Client: My target is a DUF4376 domain-containing protein, and the site is a patch of strands and helices with an adjoining loop.

The target sequence is: MWLDKSTRVGLFNSISIEKQIGKSDTVLWYDAIKYIIPIPDALAMLNALELYALNCYNVTQSHIAAVRLLQTIEEIENYDYKSGYPVKLSFLG

My starting antibody Fv is: VH: EVQLVQSGAEVKKPGASVKVSCKASGYTNTPTYDHWVRQAPGQGLEWIGYILFLIGRPTYARKFQGRVTMTADTSTSTVYMELSSLRSEDTAVYYCARGPAFYPSDEEYWGQGTLVTVSS VL: DVQVTQSPSSLSASVGDRVTITCRSSQSVKNSDGTNTLSWYLHKPGKAPQLLIYEASKRASGVPDRFSGSGSGTDFTLTISSLQPEDFATYYCQQSYLYRWTFGQGTKVEIK

How do they meet?

Consultant: Every structure and change in binding here is computed, with none measured. Numbering is sequential along each chain; binder residues carry VH or VL, and all others are the target's.

On the helical side, target Asp41 takes hydrogen bonds from VH Tyr33 and VH Tyr50 and a salt bridge from VH Arg57, while Met45 meets several VH side chains, including VH Leu52 and VH Ile55. VH Phe102 and VH Tyr103 rest against strand residue Tyr35. The VL loops cover target Ser24, Asp25, Lys34, Ile36 and Pro38.

Client: Is VL Tyr99His good or bad for binding?

Consultant: Neither, by prediction. Histidine lies against target Pro38 as tyrosine does, so a smaller ring seems adequate at this CDR-L3 position. The starting design remains the incumbent, the best so far, on which each new design builds.

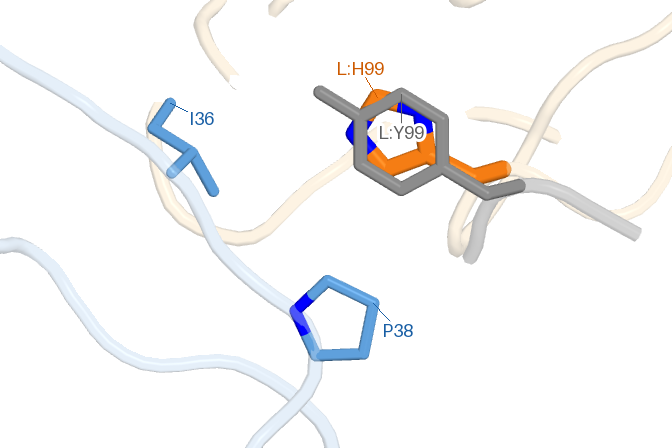
VL Tyr99His near target Ile36 and Pro38, with the old side chain gray, the new one orange and target residues blue. Throughout, dashed lines are the polar contacts of just the one model drawn; the discussion ignores those that don't recur across predictions.

Client: Which direction does affinity move with VL Thr35Asp?

Consultant: Upward, in the prediction, making this the incumbent. The CDR-L1 threonine has no stable target contact, and aspartate only grazes Ile36. Elsewhere, VH Arg57 gains contact with Ala44 and VL Leu98 with Asp25. The effect may be indirect, since the aspartate's own contact hardly explains it.

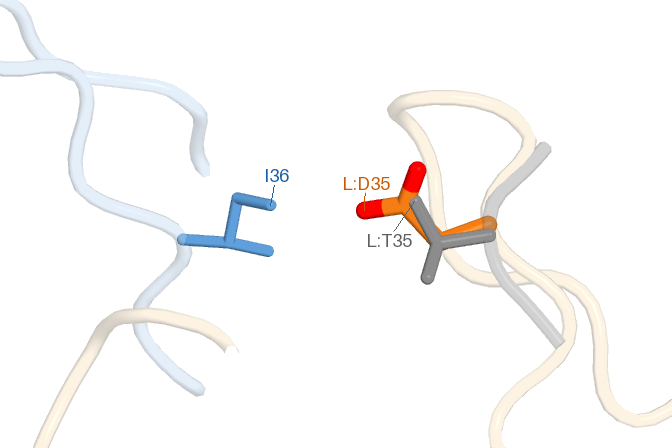
VL Thr35Asp beside target Ile36.

Client: How does VH Gly99Ile with VL Asp35Thr look for binding?

Consultant: Unremarkable, with predicted binding unchanged, so neither is kept. Neither new residue holds onto the target. In CDR-H3, VH Tyr103 gains a backbone hydrogen bond with Lys34, while VH Phe102 loses one with Ile36 and leaves Ile37 and Met45. Gains and losses may cancel.

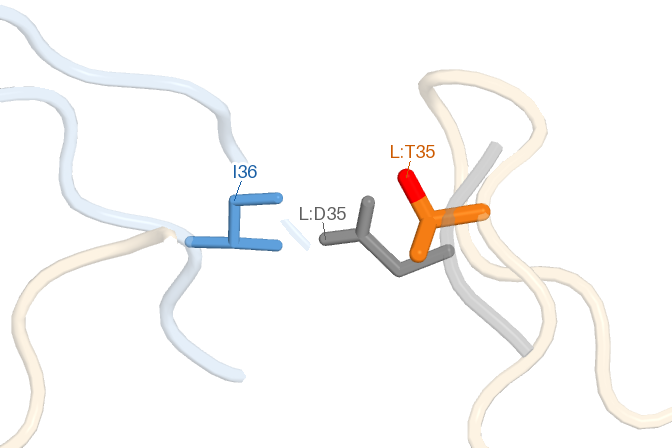
VL Asp35Thr beside target Ile36.

Client: I'm deciding whether to order VL Asp33Ala with VL Tyr99Asn. Does it bind better or worse than the incumbent?

Consultant: Neither; it is predicted to be about the same. Alanine keeps contact with target Ile36 but gives up the salt bridge to Lys34, and asparagine only brushes Pro38 and Asp41. The bridge and the ring on Pro38 both look dispensable here. The incumbent stays.

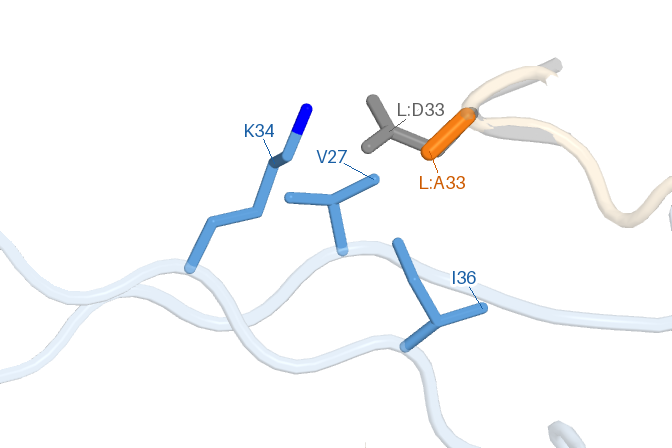
VL Asp33Ala with target Val27, Lys34 and Ile36.

Client: We are deciding which designs to keep. Should VH Tyr103Val bind worse than the incumbent?

Consultant: No, expected binding is about the same, and the incumbent holds. Valine leans on target Tyr35 just as tyrosine does, which suggests this contact needs neither an aromatic ring nor a hydroxyl.

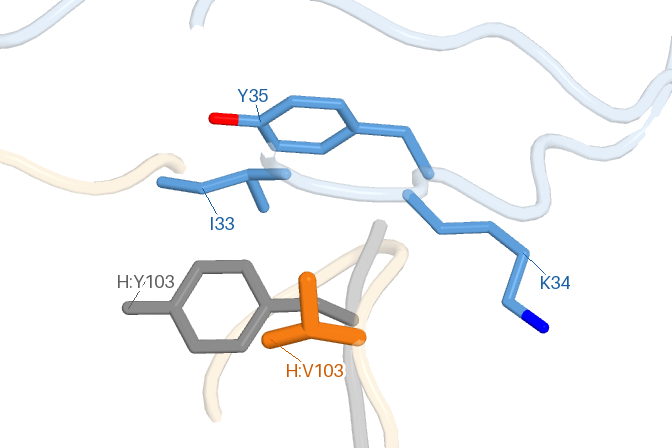
VH Tyr103Val with target Ile33, Lys34 and Tyr35.

Client: Good or bad for binding: VH Leu52Tyr with VL Leu98Ser?

Consultant: Bad, by prediction. In CDR-H2, leucine touches target Asp41 and Met45, whereas tyrosine keeps only Asp41. VH Ile55 and VH Phe102 also lose Met45. In CDR-L3, serine trades packing against Ser24 and Asp25 for a hydrogen bond to the Ser24 backbone. Uncovering the greasy methionine is a plausible cost, but either mutation could be responsible.

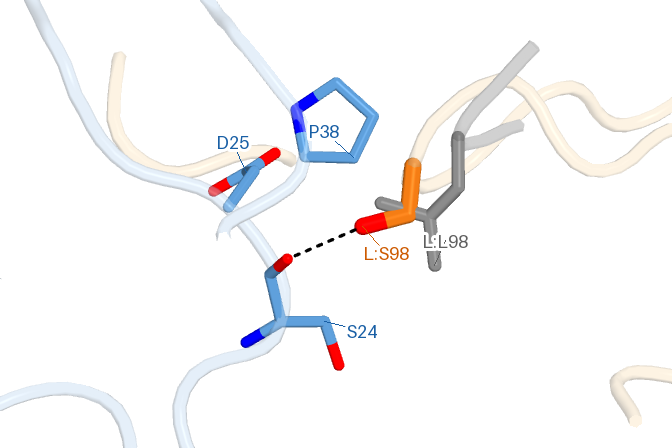
VL Leu98Ser with target Ser24, Asp25 and Pro38.

Client: Which way does affinity move with VL Asp35Ser?

Consultant: Predicted affinity stays put, so aspartate is retained. Serine drops the faint contact with target Ile36, and VH Phe102 picks up Leu92. A negative charge therefore seems unnecessary at VL position 35.

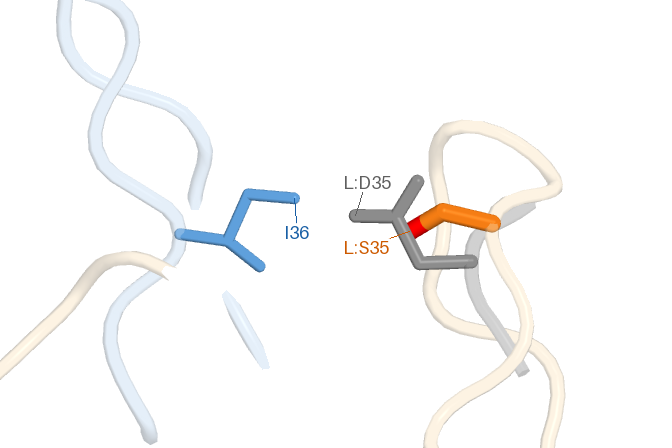
VL Asp35Ser beside target Ile36.

Client: How does VH Asn29Asp with VL Asp33Leu look?

Consultant: Unremarkable; modelled binding is unchanged and neither is adopted. The CDR-H1 residue goes from skimming target Ser90 to skimming Tyr30 and Phe91. Leucine swaps the Lys34 salt bridge for nonpolar contact across Val27, Lys34 and Ile36. VH Phe102 loses Tyr35, Ile37 and Met45, perhaps offset by VH Ala101 reaching Tyr35 and VH Pro31 reaching Met45.

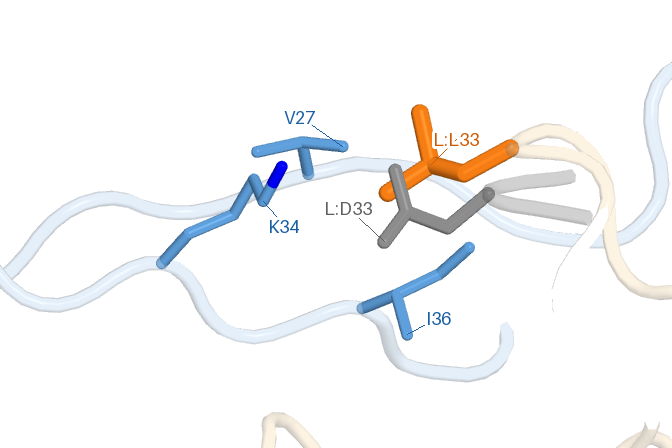
VL Asp33Leu with target Val27, Lys34 and Ile36.

Client: If I order VL Leu98Tyr, should it bind better or worse than the incumbent?

Consultant: Worse; predicted binding drops. Tyrosine keeps target Ser24 but loses Asp25, and the binder shifts on the target. VH Phe102 gains Ile33 but loses its backbone bond to Ile36 and its contacts with Ile37 and Met45. The bulkier ring probably fits poorly against this loop, with consequences reaching the other chain.

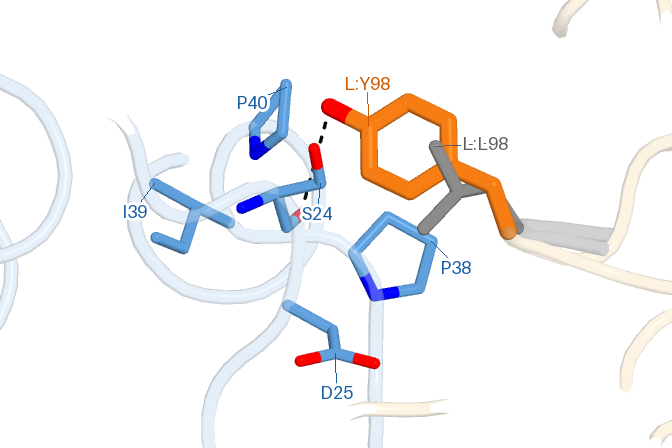
VL Leu98Tyr with target Ser24, Asp25 and Pro38.

Client: Should VH Tyr103Gly, VL Ser32Asp and VL Tyr99Phe together bind worse than the incumbent?

Consultant: No, about the same in the prediction, and none carries forward. Glycine exchanges packing on target Tyr35 for a backbone bond to Ile36, which VH Phe102 loses. Aspartate adds hydrogen bonds to the backbone of Ser24 and Asp25, but brings its charge near that of Asp25, possibly cancelling the benefit. Phenylalanine still covers Pro38.

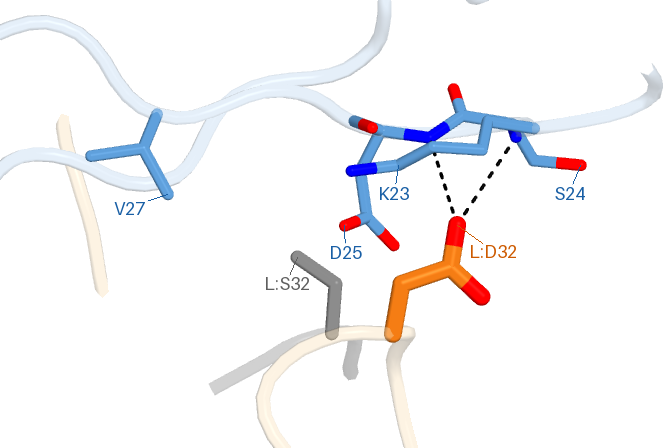
VL Ser32Asp with target Lys23, Ser24 and Asp25.

Client: Is VL Ser32Thr good or bad for binding?

Consultant: Neither, as computed, so serine stays. Threonine preserves the backbone hydrogen bond to target Asp25 and replaces the side-chain hydrogen bond with packing, apparently an even trade.

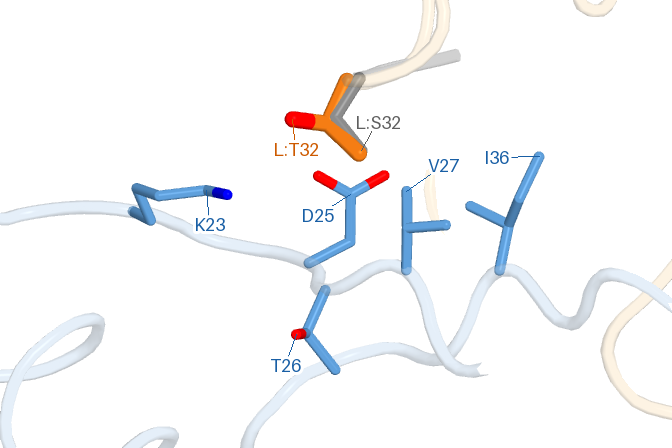
VL Ser32Thr with target Lys23, Asp25 and Val27.

Client: Where does affinity go with VH Pro31Ile and VL Asp33Ala?

Consultant: Upward, by prediction, and both enter the incumbent. In CDR-H1, isoleucine sits against target Phe91 as proline does. Alanine surrenders the Lys34 salt bridge and only grazes Val27, Lys34 and Ile36. These contacts don't explain the gain. Replacing proline could relax the loop, but neither mutation appears alone, so neither gets the credit.

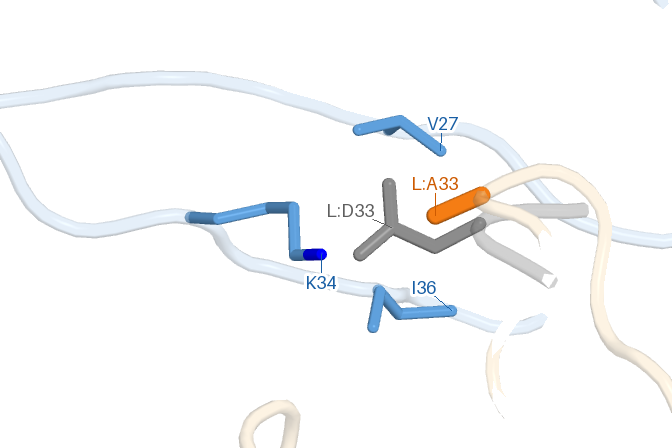
VL Asp33Ala among target Val27, Lys34 and Ile36.

Client: How do VH Leu54Val, VH Phe102Lys and VH Tyr103Val look together?

Consultant: Promising: predicted binding improves, and this becomes the incumbent. VH Val54 retains target Phe91. Lysine keeps phenylalanine's contact with Tyr35 and adds Ile33, presumably through its long aliphatic stem. Where tyrosine only brushes Lys34, VH Val103 bonds to it backbone to backbone and packs against Lys34 and Ile36. Valine favors extended backbones, which may help pairing with the target strand, although that mutation alone is neutral on an earlier incumbent. The gain belongs to the trio.

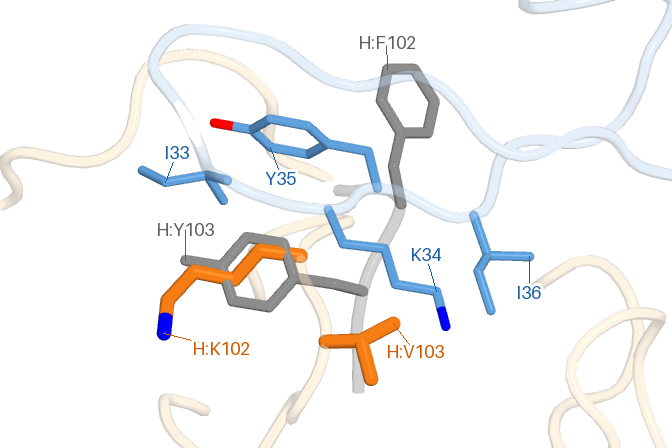
VH Phe102Lys and VH Tyr103Val along target Ile33 to Ile36, with the old binder laid onto the new pose.

Client: I'm considering VH Ile55Tyr with VL Leu98His and VL Tyr99Met. Better or worse than the incumbent?

Consultant: Far worse; predicted binding drops sharply. Isoleucine covers target Ala44 and Met45, whereas tyrosine meets Ala48 instead. Histidine hydrogen-bonds to Ser24 but loses Pro38. Methionine keeps Pro38 but lacks tyrosine's hydrogen bond to the Ile36 backbone. Both chains give up nonpolar contacts, which may add up, though the blame can't be divided.

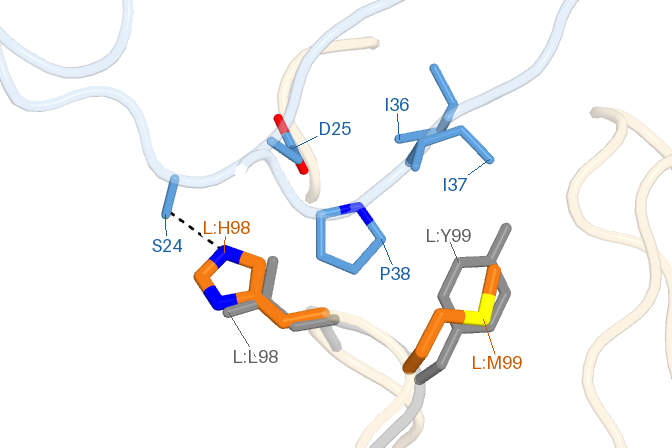
VL Leu98His and VL Tyr99Met with target Ser24, Asp25, Ile36 and Pro38.

Client: Should we expect VH Leu52Lys with VH Val54Ile to bind worse than the incumbent?

Consultant: Yes, far worse in the prediction. Lysine forms a salt bridge with target Asp41 but abandons leucine's contact with Met45, and VH Arg57 stops packing against Asp41. Isoleucine keeps Phe91 and adds Ser90. Neither mutation is isolated, but another charge beside an already well-partnered aspartate seems a poor exchange for hydrophobic packing.

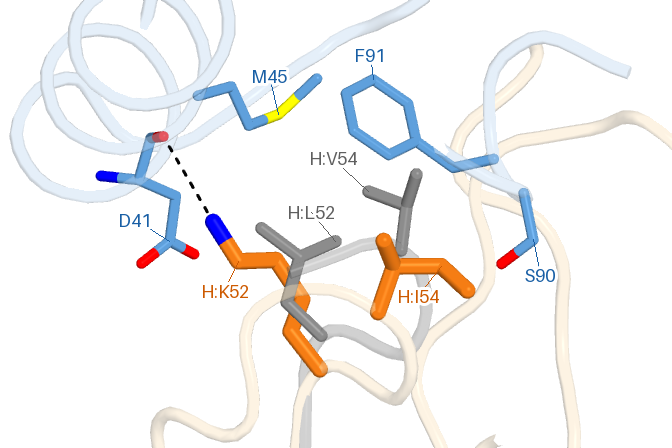
VH Leu52Lys and VH Val54Ile with target Asp41, Met45, Ser90 and Phe91.

Client: Good or bad: VH Ala101Ser with VH Val103Thr?

Consultant: Neither for predicted binding, so the incumbent stands. Serine keeps the backbone bond with target Ile36, and threonine keeps the one with Lys34 along with valine's packing. Main-chain bonds plausibly tolerate polar side chains of similar shape.

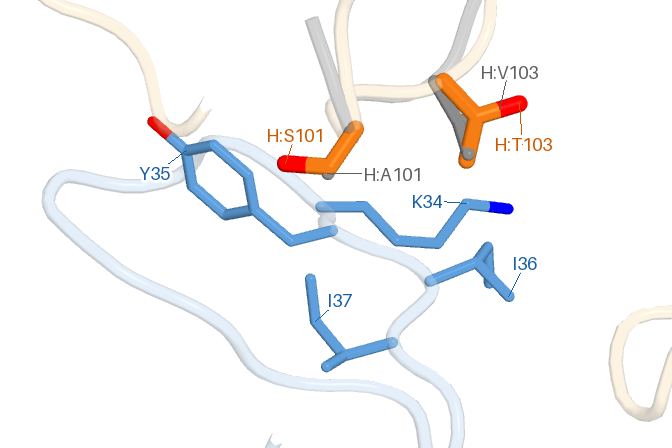
VH Ala101Ser and VH Val103Thr along target Lys34 to Ile37.

Client: Which direction does affinity take with VH Ile31Met, VH Val54Tyr and VL Leu98Thr?

Consultant: Downward, as modelled. Methionine holds target Met45 while trading Tyr35 for Ile37, tyrosine adds Ser90 to Phe91, and threonine loses Asp25. VH Thr30 also leaves Phe91, and VH Arg57 loses packing against Asp41 and Ala44. These losses may outweigh the new contacts, with no single mutation clearly at fault.

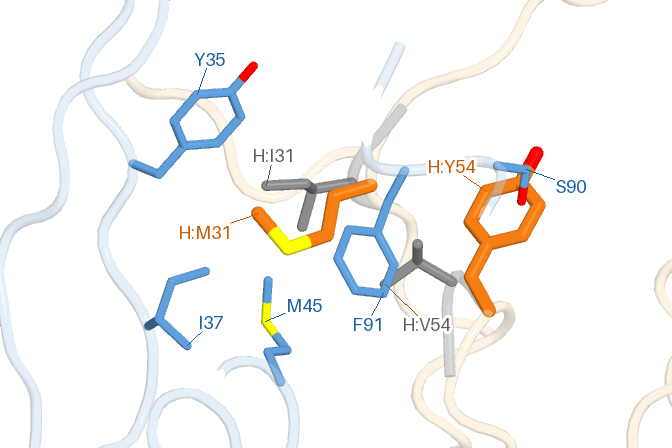
VH Ile31Met and VH Val54Tyr with target Tyr35, Ile37, Met45, Ser90 and Phe91.

Client: Which design is best overall?

Consultant: The one carrying VH Pro31Ile, Leu54Val, Phe102Lys and Tyr103Val, plus VL Asp33Ala and Thr35Asp. It is predicted to bind far better than the start, with moderate confidence in its interface.

Its sequence is: VH: EVQLVQSGAEVKKPGASVKVSCKASGYTNTITYDHWVRQAPGQGLEWIGYILFVIGRPTYARKFQGRVTMTADTSTSTVYMELSSLRSEDTAVYYCARGPAKVPSDEEYWGQGTLVTVSS VL: DVQVTQSPSSLSASVGDRVTITCRSSQSVKNSAGDNTLSWYLHKPGKAPQLLIYEASKRASGVPDRFSGSGSGTDFTLTISSLQPEDFATYYCQQSYLYRWTFGQGTKVEIK

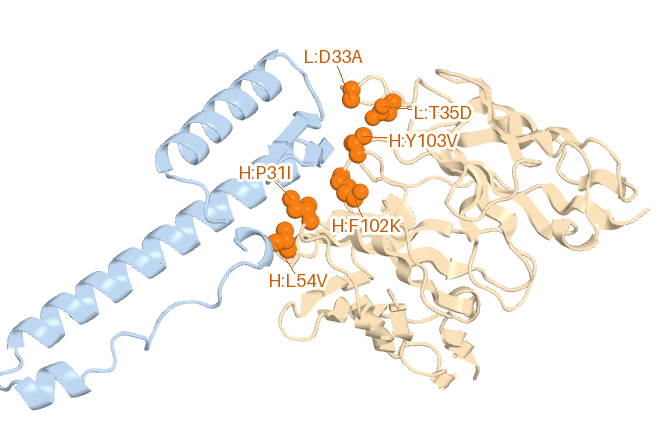
The whole final complex, with the target pale blue, the binder pale orange and side chains that differ from the start as orange spheres.

Client: What does this target want from a binder?

Consultant: On the helices, the predictions favor polar partners for target Asp41 beside aliphatic cover for Met45. VH Tyr33, VH Tyr50 and VH Arg57 supply the former, though no design varies them. VH Ile31, VH Leu52 and VH Ile55 supply the latter, with VH Val54 on Phe91.

Along the strand, they favor backbone pairing from VH positions 101 and 103 to target Ile36 and Lys34, with a small residue at the first, valine or threonine at the second, and VH Lys102 lying across Ile33 and Tyr35.

They also favor VL Leu98 against target Ser24, Asp25 and Pro38: every design replacing it fares worse, although only tyrosine is examined alone. VL positions 32, 33, 35 and 99 are more forgiving, and the salt bridge to target Lys34 appears optional.

They argue against tyrosine or lysine at VH position 52 and tyrosine at VH position 55, on evidence from combined mutations. Each loses contact with target Met45, and the new hydrogen bonds or salt bridge in those designs do not rescue predicted binding.